Designing a minibinder against a YHS domain protein

The target is a YHS domain protein from Kordiimonadaceae, possibly just one domain of it.

Target sequence: MKKFLWTAAISLAVAVPTSANNFSFLTETAVAERQEASKDLPLAIGGYDPTLYFAGGLPKPGNAAISYAFEGQRYYFANYESRQSFIDDPKKYAPQYAGHCAFAMSEHQTSAANPTVFTIQDNKLFLFENEMKLEMWKTNSRKFRILADKRWELEAKNFSKFRAEF

Starting design: LKEIKEIIEKMKKILVMLFKILIKILNKNNDDYDDDDDKYKAGGGGGDNEDIIIIMMLLYMLYDPLSKEEKIVEEEMRSQ

This is the structural model for those sequences.
């Protein structure tokens, strides 16, 4: 009788440490994955190839294996030729306002853009949160561009220099 | 819930379509007032363009609530 209670208690104690070990292993794995992920630059424009917006077709996702970092963001490219085009002149292809919605920028707001909603204006890439904001932009693109450029000039002084050190 | 989501998507498309139509009308009115074409001097109703702009702003304001409602419906569909 007493020996069975001791053996049951020992078995229960062994099971408890086993559960704690599994929890510790999972937390260490999650921390290592988070630390590895934190070494990566943020993905620009949802991984769409920035050069293909200028090719006259629909924008396409790039390949994660074909990448280049610019101004604190990681860009993906569909092929090595488009990456080389970007490397040769990144400012030609990089989206205006670091890929934020151009219309929101004209309203003094920072909003994420949808990489499939865009326009090319004066050989520059502008992105938008949604189709309605693209249509709003088109109502007076000259005015909205002046406002967005002015706002971005104030914010870019801080973000560009900070991202260059990063 | 699929039917509600489809209705919201159709409403969003209609709002964008109506907005584009009003842009075309507004641009047409501006071209008709060009001094280079004096053959048809219509007494322009500045109020008509103002009404078009007001309607365009209303369509823009309606779009955001529909997008929020669509996200709520999508979340509900995922939970099922």

The binder has 80 residues, so every residue numbered above 100 belongs to the target. Structures and outcomes alike are computed rather than measured, with each effect judged by comparing predicted interfaces.

The starting design rests two helices on a mostly helical patch of the target. From the first, F19 lies against M132, E135, M136 and T139, while K20 meets E135 and I23 meets T139. From the second, Y60 touches F103, M132 and M136, and Y63 touches N130 and M132. Each round edits the working design, meaning the best one so far.

1. True or false: L15I+F19I+I23V would cost the binder some of its predicted binding. Result: true, binding is predicted to fall. The variant has no reliable placement on the target. All three first-helix edits introduce beta-branched side chains, which suit helices less well, and those at 19 and 23 are smaller. L15 only grazed M132, so losing the broad F19 ring is the likelier cause, though it is not tested alone.

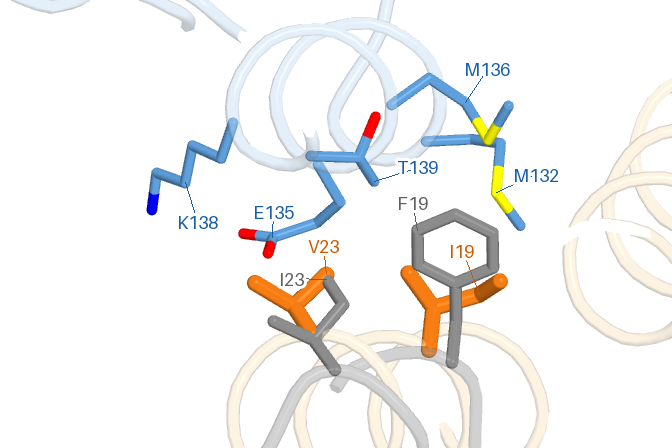
F19I and I23V near target M132, E135, M136 and T139, with old side chains gray, new ones orange and target residues blue. Dashes in these pictures mark polar contacts in a single prediction; the text follows the consensus of the predictions, so the two can differ.

2. Is K20R+Y60F likely to gain or lose affinity for the target? Result: it is predicted to gain. R20 still lies against E135 and now forms a salt bridge with it. F60 keeps the tyrosine's contacts and adds K133, while binder V16 comes to rest on M132. Arginine's broad charged tip suits glutamate, and shedding a hydroxyl may suit the greasy surface around F103. Either could explain the gain, and both are carried forward.

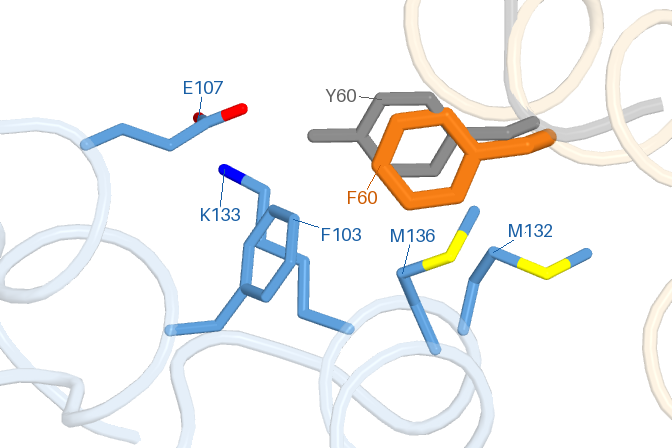
Y60F beside target F103, M132, K133 and M136.

3. Are F19H+R20Y and the working design predicted to bind about equally? Result: no, the variant's predicted binding is far weaker. No dependable bound arrangement emerges. Histidine puts a smaller, polar ring where F19 covered two target methionines, and tyrosine lacks the charge that paired R20 with E135. Both plausibly contribute.

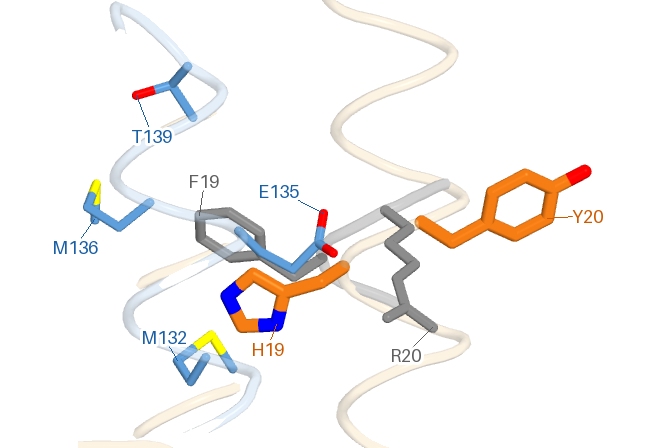
F19H and R20Y laid onto the earlier design's pose, near target M132, E135, M136 and T139.

4. Can you order V16L+I23K+Y40F without expecting to lose binding? Result: yes, predicted binding improves. On the first helix, L16 touches E131 and M132 as valine did, perhaps more snugly. K23 keeps the T139 contact and gives E135 a second salt bridge. Loop position 40 makes no lasting target contact before or after. The new charge pair is an appealing explanation, but the edits are not separated, and all three join the working design.

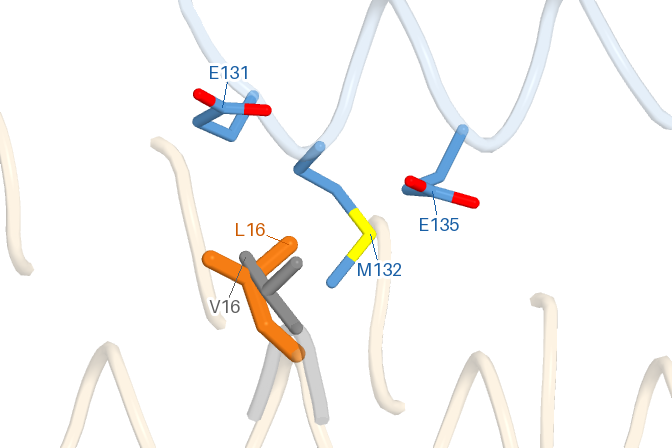
V16L beside target E131, M132 and E135.

5. True or false: F60M+Y63L would cost the binder some of its predicted binding. Result: true, the predicted loss is large. The second helix gives up two rings: F60, which lay against F103, M132, K133 and M136, and Y63, which covered N130 and M132. The variant cannot be placed with confidence. Methionine and leucine are still hydrophobic, so shape may matter here as well as greasiness.

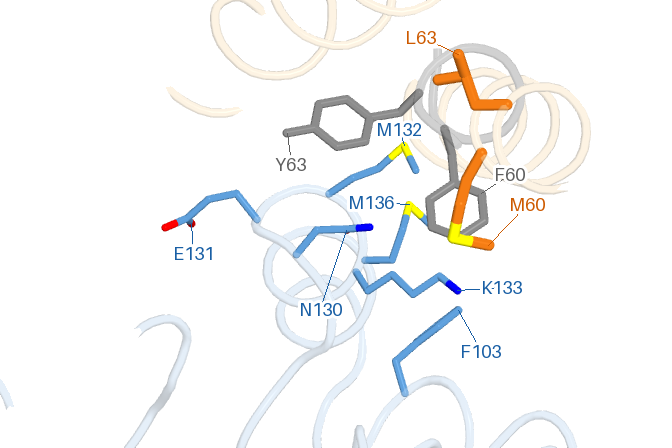
F60M and Y63L near target F103, N130, M132, K133 and M136.

6. Is F19V+F60W likely to gain or lose affinity? Result: it is predicted to lose heavily. Both phenylalanines that shared M132 and M136 are replaced, and no convincing complex remains. Valine probably leaves a gap at 19, while tryptophan may crowd the site at 60. Either edit could be responsible.

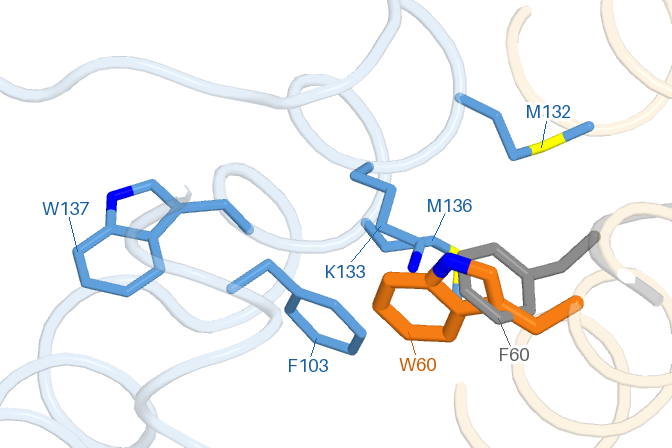
F60W among target F103, M132, K133, M136 and W137.

7. Are K23N+F60I and the working design predicted to bind about equally? Result: yes, about equally. N23 keeps T139 but loses the salt bridge to E135. I60 keeps M132 and M136 but no longer reaches F103 or K133. Those lost contacts therefore look dispensable, at least with R20 and Y63 in place, and position 60 need not be aromatic. With no gain, the working design keeps K23 and F60.

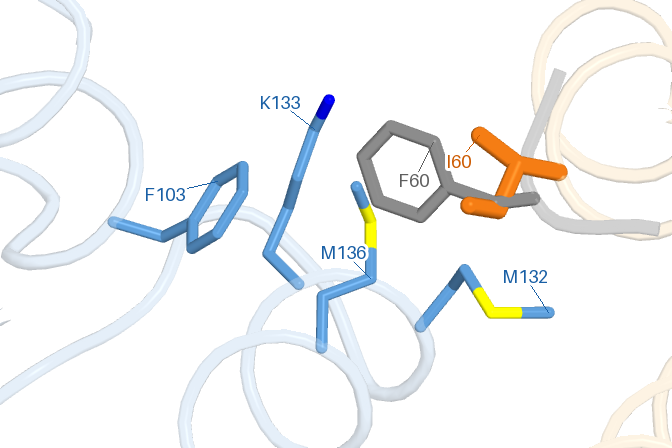
F60I beside target F103, M132, K133 and M136.

8. Can you order M11K+M17K without expecting to lose binding? Result: no, predicted binding drops sharply. Neither first-helix methionine held a steady target contact, yet the variant has no trustworthy docked position. The contacts do not explain this. One possibility is that a charge at either site upsets the binder's own packing.

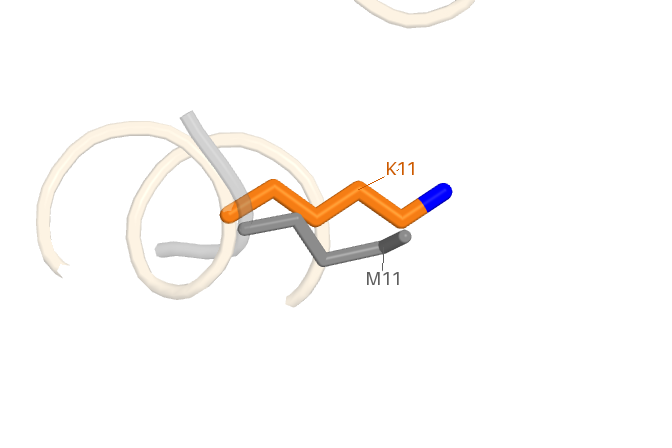
M11K laid onto the earlier design's pose, with no target residue close enough to draw.

9. True or false: I21K+S67D would cost the binder some of its predicted binding. Result: false, it is predicted to gain. Position 21, on the first helix, makes no regular target contact with either side chain. D67, on the second, only brushes N130, as serine did. The contacts leave the gain unexplained, and both edits are kept.

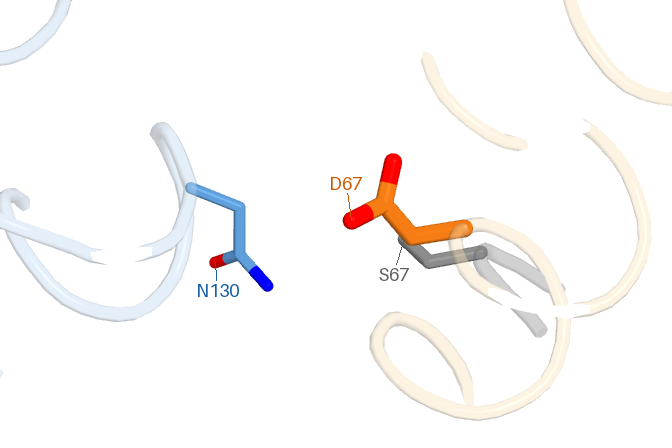
S67D near target N130.

10. Is D36N+K39P likely to gain or lose affinity? Result: likely neither, as predicted affinity holds. Both edits fall in the binder's loop, where neither original residue had a lasting hold on the target. N36 has none either, while P39 now leans on T139. An added contact need not bring a benefit, and the working design is unchanged.

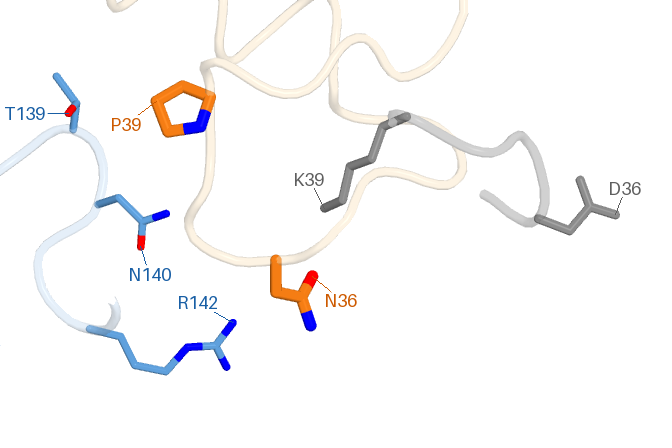
K39P and D36N near target T139, N140 and R142, with the old binder laid onto the new pose.

11. Are D36N+D64N and the working design predicted to bind about equally? Result: yes, about equally. Loop position 36 again plays no steady part. On the second helix, D64 formed a hydrogen bond to N130 and a salt bridge with K133, but sat near the like charge of E129. Neutral N64 keeps only the hydrogen bond, so the lost attraction and lost repulsion may cancel. Neither edit is adopted.

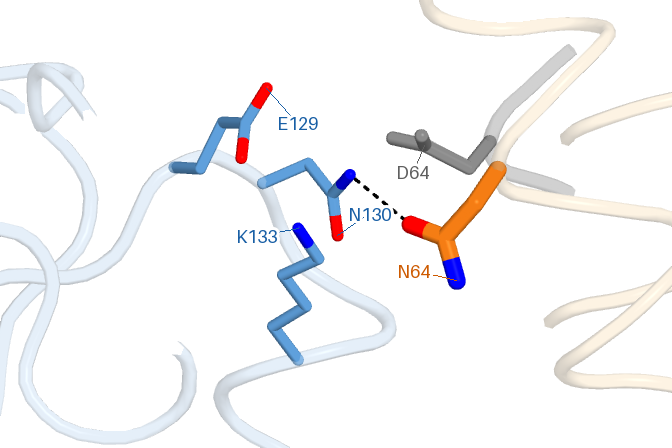
D64N beside target E129, N130 and K133.

12. Can you order L15Y+L59E without expecting to lose binding? Result: no, the predicted drop is steep. These leucines, one on each helix, barely reached M132, yet the variant finds no credible fit. Such light contacts explain little. A bulky ring or a charge may disrupt the hydrophobic border of the interface or the packing between the helices.

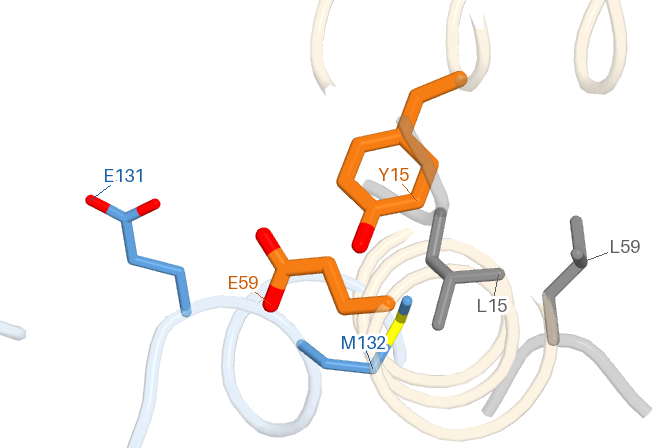
L15Y and L59E laid onto the earlier design's pose, near target E131 and M132.

13. True or false: F19V+R20E would cost the binder some of its predicted binding. Result: true, and the predicted cost is large. No well-defined complex appears. Valine probably cannot span M132, E135, M136 and T139 as F19 did, and E20 would put a negative charge where R20 paired with E135. F19V also featured in the loss in round 6, so the charge reversal cannot be singled out.

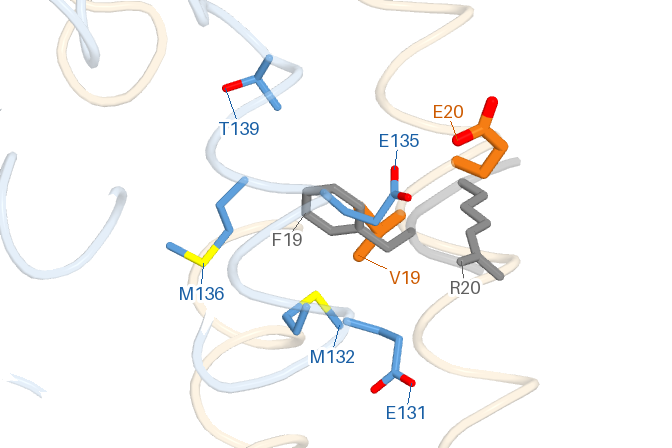
F19V and R20E near target E131, M132, E135, M136 and T139.

14. Is D36N+D37Q likely to gain or lose affinity? Result: likely neither, with predicted binding about level. Two loop aspartates become neutral amides, and neither position touches the target consistently before or after. Their charge seems to matter little, and the working design stays as it is.

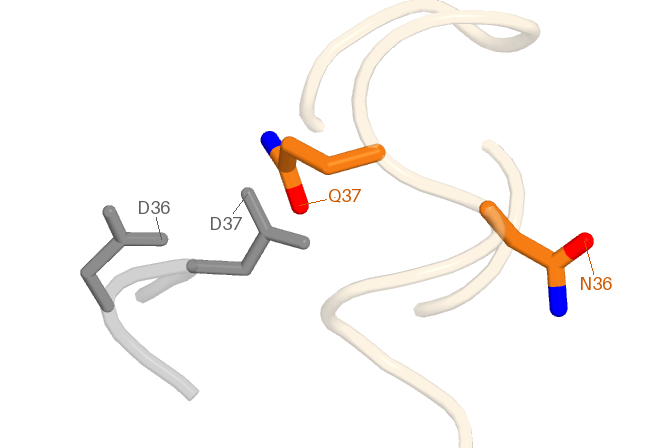
D37Q and D36N, with the old binder laid onto the new pose and no target residue close enough to draw.

15. Are L59A+F60A+D64M and the working design predicted to bind about equally? Result: no, the variant is predicted to bind much more weakly. It lacks a reliable placement. The alanines strip bulk from the second helix beside M132 and M136, and M64 cannot reproduce the aspartate's bonds to N130 and K133. Isoleucine at 60 and asparagine at 64 were tolerated, so hydrophobic bulk, the hydrogen bond or both may be what is missing.

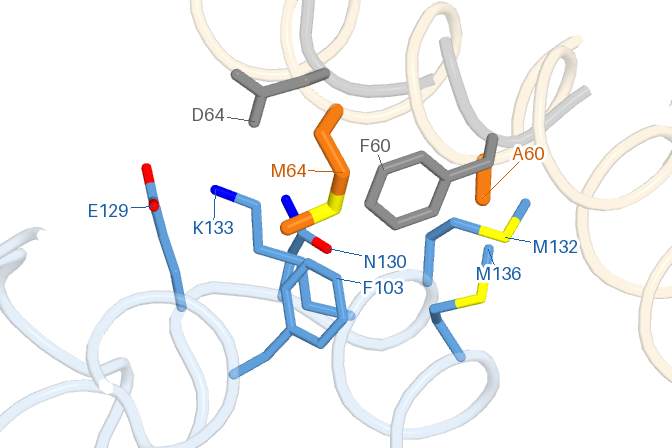
F60A and D64M laid onto the earlier design's pose, near target F103, E129, N130, M132, K133 and M136.

The best design overall comes from round 9 and carries V16L+K20R+I21K+I23K+Y40F+Y60F+S67D. It has a confidently modelled interface and is predicted to bind far better than the start.

Final design: LKEIKEIIEKMKKILLMLFRKLKKILNKNNDDYDDDDDKFKAGGGGGDNEDIIIIMMLLFMLYDPLDKEEKIVEEEMRSQ

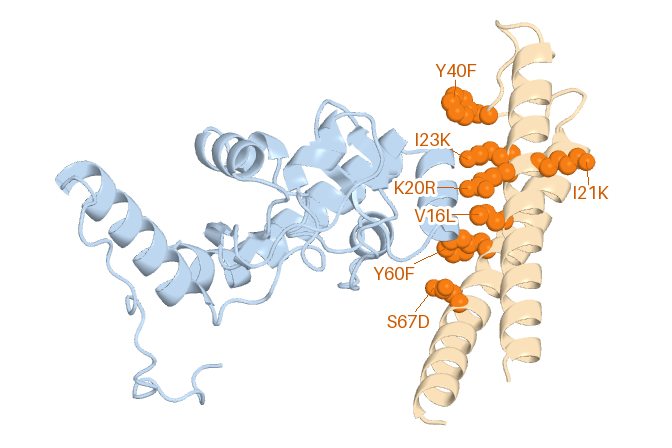
The whole final complex, with the target pale blue, the binder pale orange and side chains that differ from the start as orange spheres.

The predictions favor a hydrophobic cover over target M132 and M136, supplied by binder L16, F19, M57, F60 and Y63. Keep phenylalanine at 19, since every variant replacing it fared worse, though always alongside other edits. Position 60 suits a sizeable hydrophobic side chain, with phenylalanine in the best design and isoleucine tolerated. Tyrosine is the safer choice at 63.

Around that core, the predictions favor positive charge facing target E135, from R20 and less critically K23, and a hydrogen-bonding aspartate or asparagine at 64 facing target N130. The binder's loop tolerates the edits tried. Avoid shrinking the central hydrophobic side chains or placing an acid opposite E135, and be wary of charges at 11, 17 or 59 and extra bulk at 15, where edits accompanied large predicted losses despite little or no target contact.